Target, the nucleotide exchange factor GrpE from Actinomycetes: MNVLASLRQRRFPAEFRIAPPGPVPDEVPEPPAVAPVPADPSDLSDRDLCEIVTQLWRTTRKIDDRGGAADVPRNQRQANRHLRQAWDRLAEAGIRVKDYDGARFDPGLDLEVIAYQEEPGVVGQTVLETVRPAVVRGGRRIQAPQVIVAIPTKETAHGDLP

Starting design, a 64-residue minibinder: MSRRLRELIRRIIDKIEDPRKKRRVEYKIKRYLERNGEDKLINLLEYLEDKSVETILEIIMSLG

In silico complex, binder last:
Amino acid sequence: MNVLASLRQRRFPAEFRIAPPGPVPDEVPEPPAVAPVPADPSDLSDRDLCEIVTQLWRTTRKIDDRGGAADVPRNQRQANRHLRQAWDRLAEAGIRVKDYDGARFDPGLDLEVIAYQEEPGVVGQTVLETVRPAVVRGGRRIQAPQVIVAIPTKETAHGDLP
Amino acid sequence: MSRRLRELIRRIIDKIEDPRKKRRVEYKIKRYLERNGEDKLINLLEYLEDKSVETILEIIMSLG
């Protein structure tokens, strides 16, 4: 029995330091709820970036639809240059947008279809128009595109098999 | 339903003169909202805003 008691004392080497007597809370408060660290205010979230870039893309398309540069007043030509520079800076930051206008529709493209429209002369399903672009940030897609898909009319759908 | 979406729906409906077509469009929009959510409907209606009434009717009436 005494030999075992001696071995117990040897099991407490000096490296088992007793912490100096300091203020030890008498009551341990509940740990604070784990809150996510707030995003750095200077960083754009993916959601905010997609909203901004989508509106910029829509603006760009509206300007392009109005006509060529020869018909555009000087002030608007300057605005178009600034818009192009903004796109260049986004591209340098790894932000890419993509539309699918005119592409053959393929379920593997991971497109969100918001409507189908019968179009004369369409043989297979084709993207008629991109309503919301794909947005890629640093190689990662952060927004799926939304599209209108053209489909064959009844007159053309019957004979479109190979 | 958000204020933006309500205003979009009103603007689209106001382009349609025929009361029967208005009611059919309202029904189709309601069904689309239930199946697809607000984000898709907002984007569809914004796409339609600059289209002819004929195109608006064609697309909306073809909704499932």
């Amino acid at each position: 029995m005494n030999v075992l008691a001696s071995l117990r004392q040897r099991r407490f080497p000096a490296e088992f330091r007793i912490a100096p007597p300091g203020p030890v809370p008498d009551e341990v408060p509940e740990p604070p709820a784990v809150a996510p660290v707030p995003a750095d205010p200077s960083d754009l979230s993916d959601r905010d970036l997609c909203e901004i870039v989508t509106q910029l893309w829509r603006t760009t398309r509206k300007i392009d639809d109005r006509g060529g540069a020869a018909d555009v007043p000087r002030n608007q030509r300057q605005a178009n240059r600034h818009l192009r520079q903004a796109w260049d800076r986004l591209a340098e930051a790894g932000i890419r947008v993509k539309d699918y206008d005119g592409a053959r529709f393929d379920p593997g493209l991971d497109l969100e279809v918001i409507a189908y429209q019968e179009e004369p002369g369409v043989v297979g399903q084709t993207v008629l128009e991109t309503v919301r672009p794909a947005v890629v940030r640093g190689g990662r897609r952060i927004q799926a595109p939304q599209v209108i898909v053209a489909i064959p009319t009844k007159e053309t759908a019957h004979g479109d098999l190979p | 339903m958000s204020r933006r979406l309500r205003e979009l729906i009103r603007r689209i409906i106001d382009k349609i003169e025929d009361p029967r077509k208005k009611r059919r469009v309202e029904y189709k929009i309601k069904r689309y909202l239930e199946r697809n959510g607000e984000d898709k409907l907002i984007n569809l209606l914004e796409y339609l805003e600059d289209k002819s009434v004929e195109t608006i009717l064609e697309i909306i009436m073809s909704l499932g």

The site was mostly strand and loop, spanning target residues E112 to E118, L128 to R132 and Q146 to I151, with R58 on a helix. It mixed hydrophobic side chains, such as I114, V131 and I148, with charged and polar ones. The binder met it mainly through helix 3, flanked by helices 2 and 4. All structures and binding effects here were computed, not measured. Each mutant was made from the best binder so far, the template.

E58R reversed the charge of a helix 4 glutamate that grazed target E118. Taken alone, it was predicted to bind about as tightly as the template, which stayed in place. The arginine lay against target Q117, and binder Y32 gained packing on target I114, but neither brought a clear benefit.

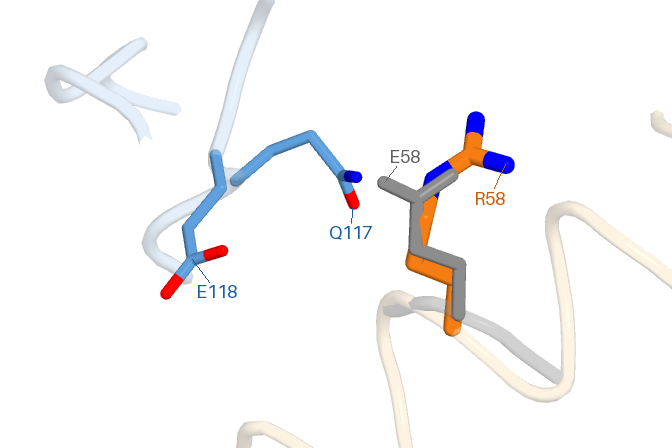
E58R near target Q117 and E118, with the old side chain gray, the new one orange and the target's residues blue. Throughout, dashed lines are the polar contacts of just the one model drawn; the text goes by what most predictions agree on, which may be fewer bonds.

Y32M, D39Q, Y47F and S62W came together. Y32 had hydrogen-bonded to the target's I114 backbone, D39 had held target R132 and Q146, Y47 had rested on target E129, V131 and I148, and S62 had brushed target Y116. Predicted affinity worsened sharply, and the binder could not be placed reliably. Losing the tyrosine hydroxyls or the aspartate's charge could each have contributed.

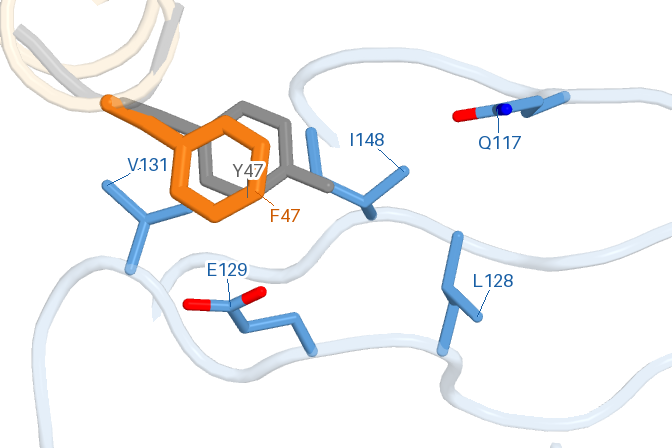
Y47F, overlaid on the template's pose, with target Q117, E129, V131 and I148.

The next mutant combined K40E, Y47A, D50E and T55V. K40 had lain across target E112 and I114, Y47 had covered the V131 patch, D50 had formed a salt bridge with target K62, and T55 had skimmed target Q117. Much weaker binding was expected, with no dependable pose. Plausibly, a glutamate repelled target E112 while alanine left the hydrophobic patch bare.

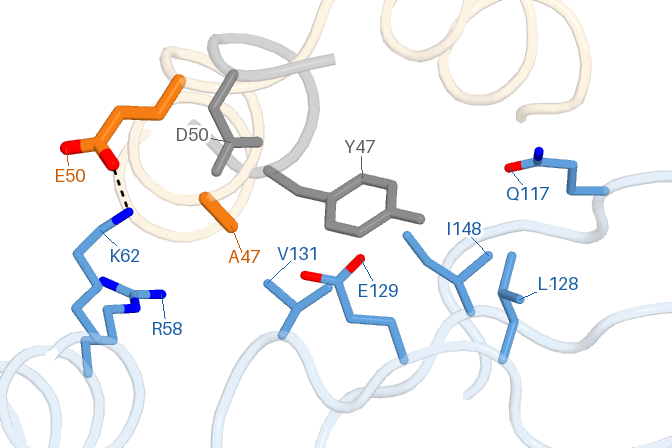
Y47A and D50E with target K62, E129, V131 and I148.

N36R changed a helix 2 asparagine that had no stable contact with the target. It seemed to leave predicted affinity far lower, and the binding mode became uncertain. With no contact to lose, the interface offered no explanation.

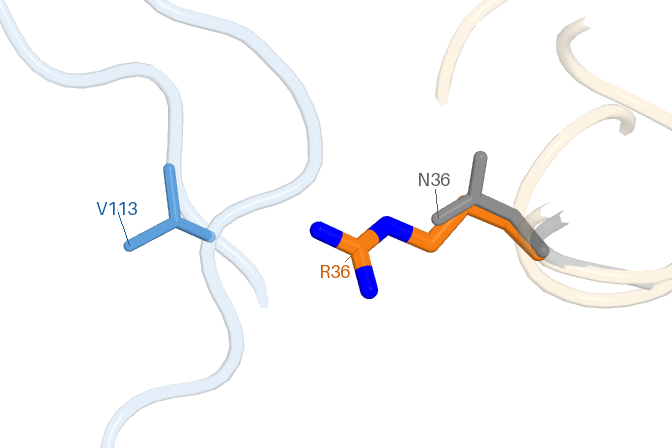
N36R, overlaid on the template's pose, beside target V113.

D39T and N43Q altered successive turns of helix 3, where D39 had paired with target R132 and Q146, and N43 had hydrogen-bonded to target R58 and Q146. The pair produced much weaker predicted binding and no convincing complex. Threonine could not make a salt bridge, and the longer glutamine may have overshot the asparagine's partners.

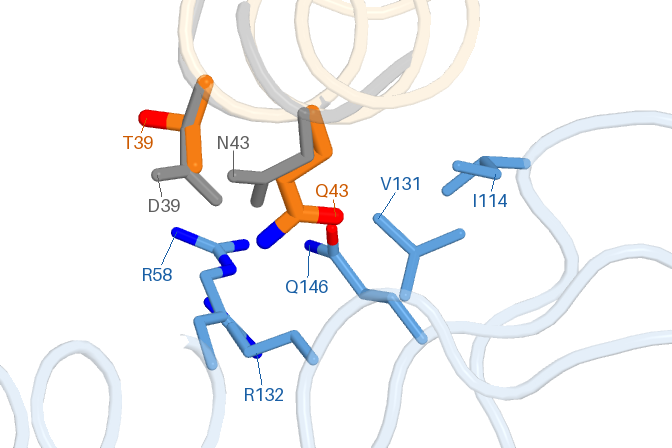
N43Q and D39T, overlaid on the template's pose, with target R58, R132 and Q146.

Y32V and E58L replaced the tyrosine bonded to the target's I114 backbone and the glutamate at the fringe of target E118. This mutant was predicted to bind far less tightly than the template, and its position was unresolved. I suspected Y32V, since valine has neither the reach nor the hydroxyl for that bond, but it was not tested alone.

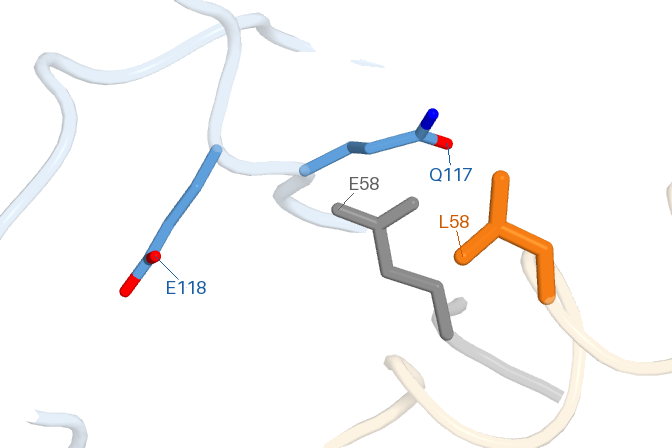
E58L beside target Q117 and E118.

D39E and D50A changed the aspartates that formed salt bridges with target R132 and K62, respectively. Computed affinity fell steeply, and no trustworthy pose emerged. Glutamate kept the charge at 39 whereas alanine removed it at 50, making D50A the likelier cause, though not a proven one.

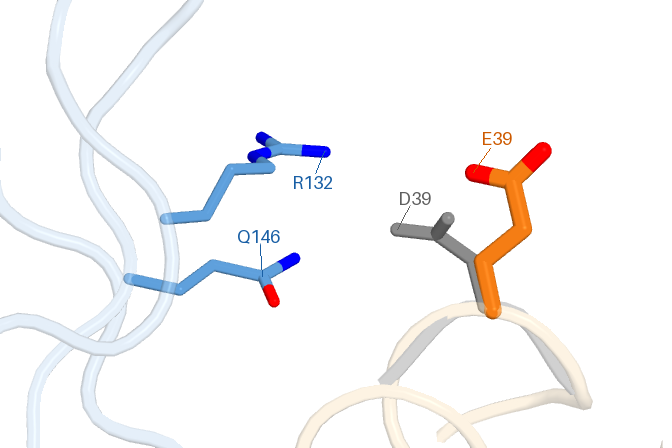
D39E, overlaid on the template's pose, with target R132 and Q146.

K40L swapped the lysine lying over target E112 and I114 for a branched hydrocarbon. The mutant was expected to bind much more weakly and had no well-defined placement. Leucine might have suited target I114, but in this background the positive charge near target E112 apparently mattered more.

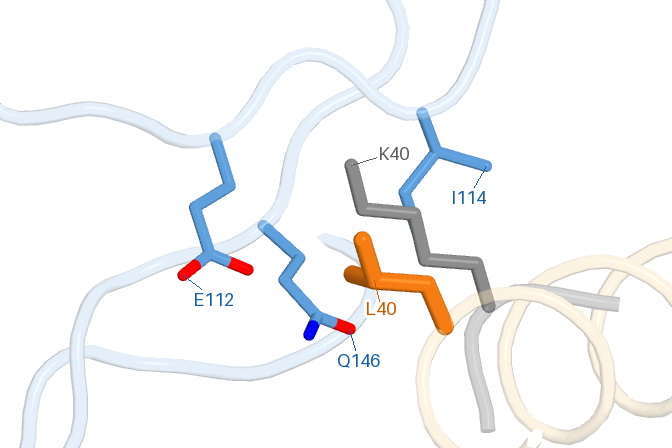
K40L with target E112, I114 and Q146.

E46R, Y47I, I59V and L63M followed. E46 had been salt-bridged to target R58, Y47 had covered target V131 and I148, I59 had leaned on target Q117, and L63 had just reached target A115. Together they left predicted affinity far lower and the pose in doubt. An arginine facing target R58 probably turned attraction into repulsion, and the smaller residues at 47 and 59 may have loosened the packing.

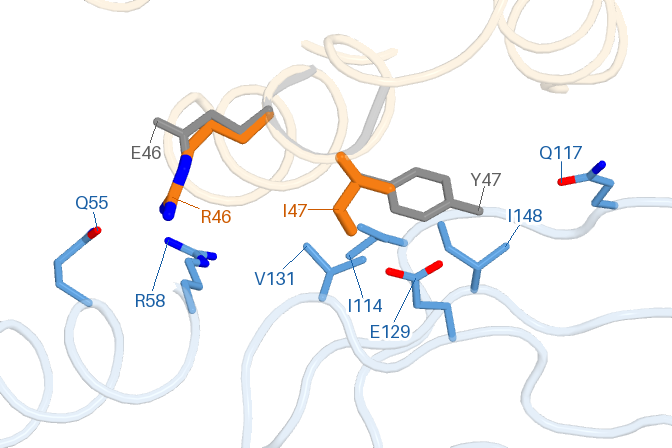
Y47I and E46R, overlaid on the template's pose, with target R58, E129, V131 and I148.

In N43D, E46A, K51N and S62E, the first two positions had engaged target R58, N43 also reaching target Q146, while K51 and S62 had glanced off target E129 and Y116. The result was much weaker modelled binding, without a credible pose. Alanine gave up a salt bridge, and aspartate, though attractive to arginine, could not donate a hydrogen bond as the amide could. Either may have mattered.

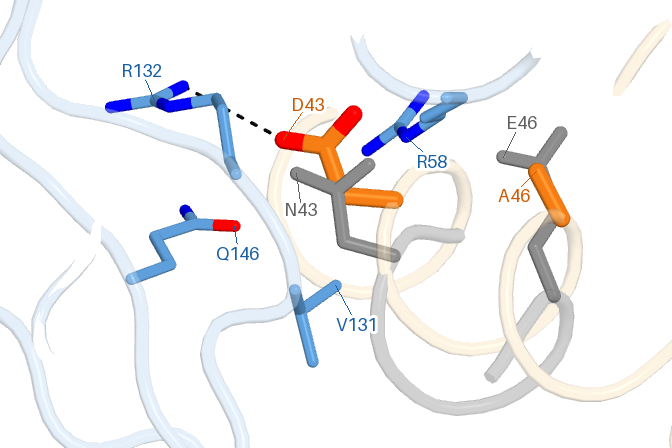
N43D and E46A with target R58, R132 and Q146.

L44F and S62G changed the leucine seated on target I114 and the serine near target Y116. This mutant was predicted to bind less tightly, a plain loss rather than a drastic one, though its pose was also uncertain. The ring may have crowded the leucine's space, or glycine may have frayed the end of helix 4.

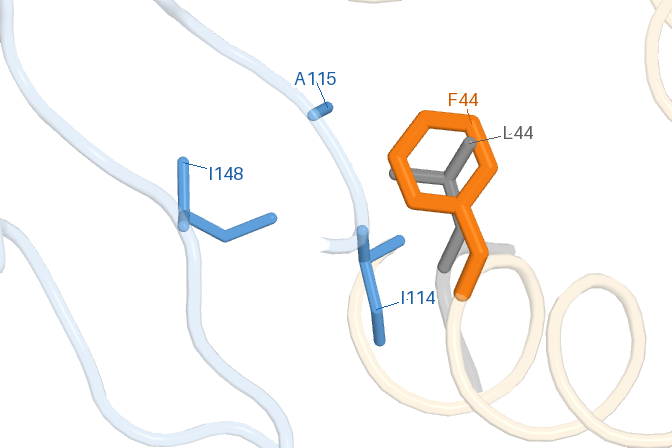
L44F with target I114, A115 and I148.

K40R kept the positive charge on the side chain spanning target E112 and I114. Predicted affinity improved, and this became the template. The arginine retained the packing and added a salt bridge to target E112, presumably because its longer reach and broad guanidinium group met the carboxylate more readily.

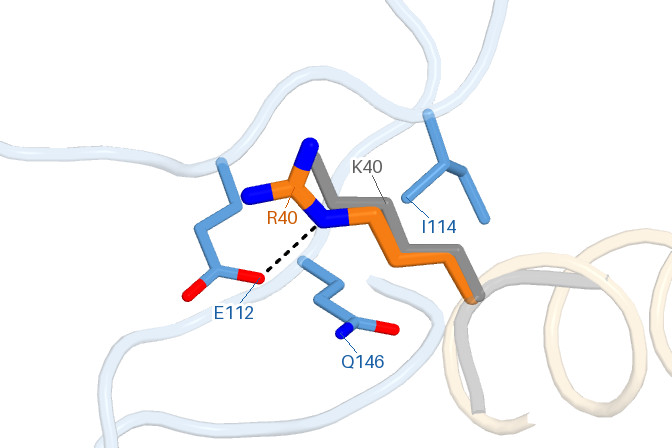
K40R with target E112, I114 and Q146.

D39E and S62M lengthened the aspartate that held target R132 and Q146 and the serine that brushed target Y116. The mutant was expected to bind more tightly, and both mutations were carried forward. E39 kept the salt bridge but lost the hydrogen bond to target Q146, while M62 settled against target E118. The added packing may have supplied the gain, though neither mutation was isolated. Evidently glutamate was acceptable at 39, at least with R40 and D50 present.

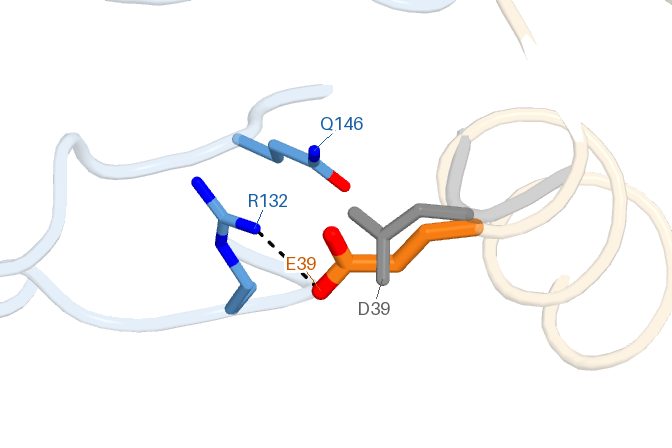
D39E with target R132 and Q146.

R40K, Y47L, I59T and M62R came next. R40 had engaged target E112 and I114, I59 and M62 had packed on target Q117 and E118, and Y47 by now also hydrogen-bonded to target Q117. Predicted affinity ended up far lower, with no reliable placement. The mutant undid the favorable arginine, removed the tyrosine's ring and hydroxyl, and made helix 4 more polar, so several losses probably added up.

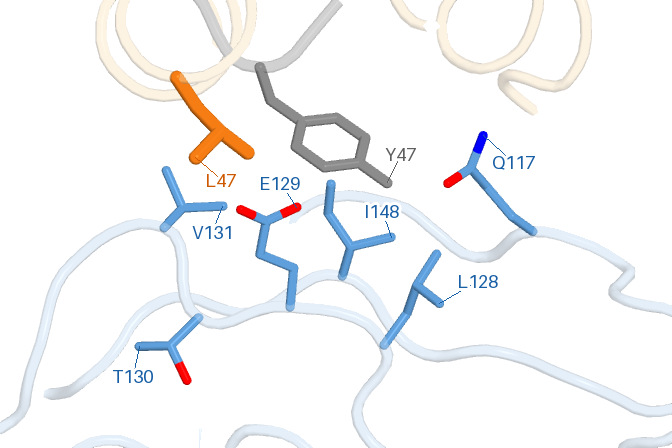
Y47L with target Q117, E129, V131 and I148.

Y32F and E39P altered the residues bonded to the target's I114 backbone and to target R132. They produced much weaker predicted binding and an ill-defined complex. Phenylalanine lacked the hydrogen-bonding hydroxyl, while proline removed the charge and could have distorted helix 3, so the ring alone was never fairly tested at 32.

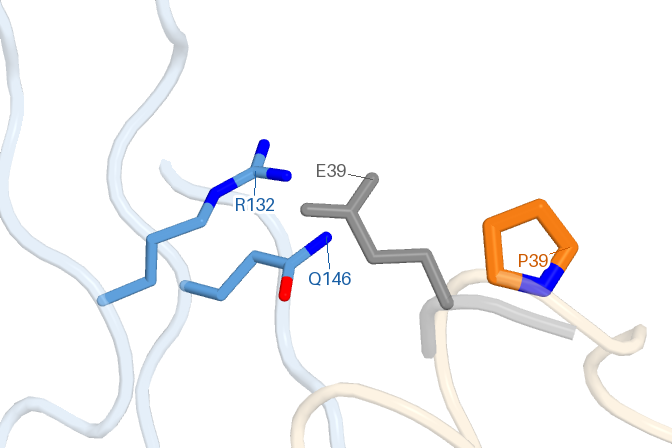
E39P with target R132 and Q146.

Y32M, E39R, N43H and Y47F replaced, in order, the partners of the target's I114 backbone, its R132, its R58 and Q146, and its Q117 and V131 patch. The mutant was predicted to bind far less tightly and could not be positioned with confidence. Arginine opposite target R132 was likely repulsive, and both tyrosine hydroxyls were gone as well.

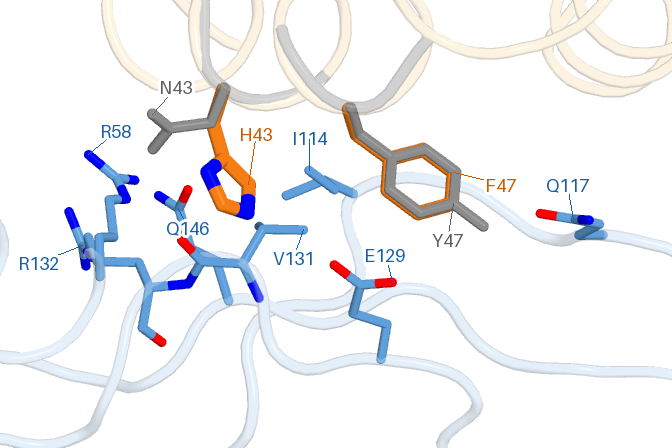
Y47F and N43H, overlaid on the template's pose, with target R58, Q117, V131 and Q146.

R40I exchanged the arginine that packed on target E112 and I114, and paired with the former, for a shorter, uncharged residue. Computed affinity worsened, and the template stood. Isoleucine still touched target I114 but lost all contact with target E112, consistent with K40L in suggesting that charge was useful here.

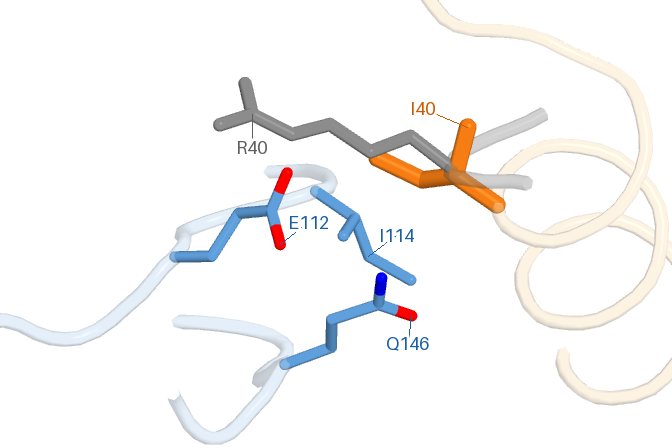
R40I with target E112, I114 and Q146.

R11S, N36R, R40I and E58N were then combined. In the template, R11 on helix 1, N36 and E58 had no lasting target contacts, while R40 held target E112 and I114. Tighter binding was expected, and this became the template. R36 hydrogen-bonded to the target's V113 backbone, I40 packed on target E112, I114 and Q146, and N58 both touched and hydrogen-bonded to target E118. S11 made no steady contact.

N36R and R40I had each been unfavorable alone. Perhaps R36 restored positive charge near target E112 while the shorter residue at 40 made room for it. The uncharged N58 may also have suited target E118 better than glutamate had. No mutant separated these contributions.

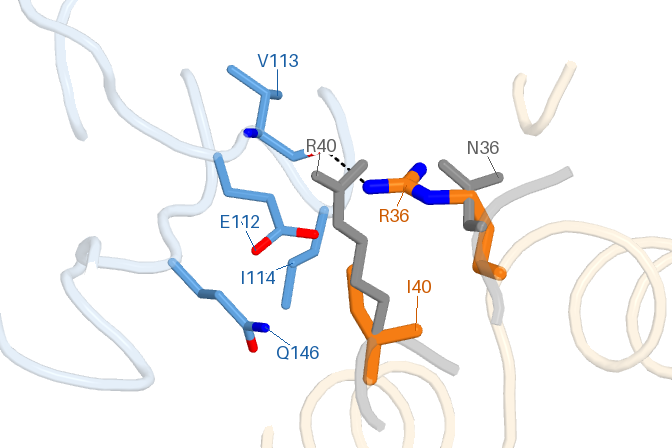
R40I and N36R with target E112, V113, I114 and Q146.

E39Q, I40P, Y47M and N58Y changed the salt bridge to target R132, the packing around target I114, the tyrosine on target Q117 and the V131 patch, and the amide bonded to target E118. They left predicted affinity far lower, with no secure pose. Proline within helix 3 was an obvious suspect, along with the lost charge and ring.

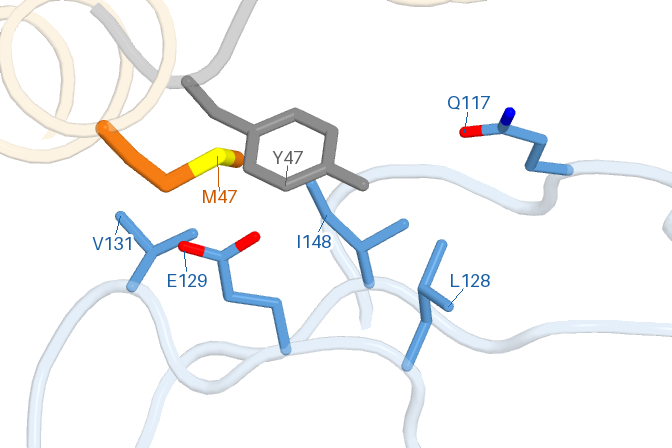
Y47M with target Q117, E129, V131 and I148.

The best design overall carried R11S, N36R, D39E, K40I, E58N and S62M. It was predicted to bind far better than the starting design, with a confidently modelled interface.

Final design: MSRRLRELIRSIIDKIEDPRKKRRVEYKIKRYLERRGEEILINLLEYLEDKSVETILNIIMMLG

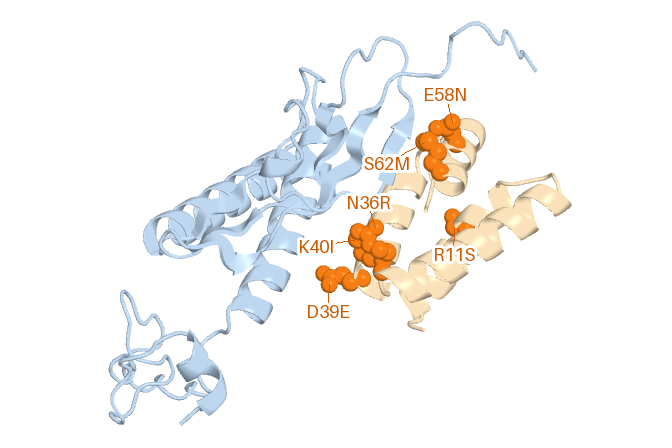
The whole final complex, with the target pale blue, the binder pale orange and the side chains that differ from the start as orange spheres.

The predictions favored a binder whose helix 3 offered an acid at 39 for target R132, asparagine at 43 for target R58 and Q146, leucine at 44 for target I114, and tyrosine at 47 to cover target E129, V131 and I148 and bond to target Q117. On helix 2, they favored tyrosine at 32 for the target's I114 backbone. Every mutant that replaced Y32, N43, L44 or Y47 fared worse, though always with other mutations present.

Near target E112, they favored a positive side chain, either arginine at 40 or, in the best design, arginine at 36 with isoleucine at 40. On helix 4, N58, I59 and M62 supplied an amide and hydrophobic packing along target Y116 to E118. The predictions argued against arginine opposite target R58 or R132, proline in helix 3, and removing the charge at 40 with nothing to compensate. Mutants lacking E46 or D50 also fared badly, although the salt bridges of those residues were not part of the final interface. Above all, positions 36 and 40 were best judged together, because mutations that lowered predicted affinity singly both belonged to the most favored design.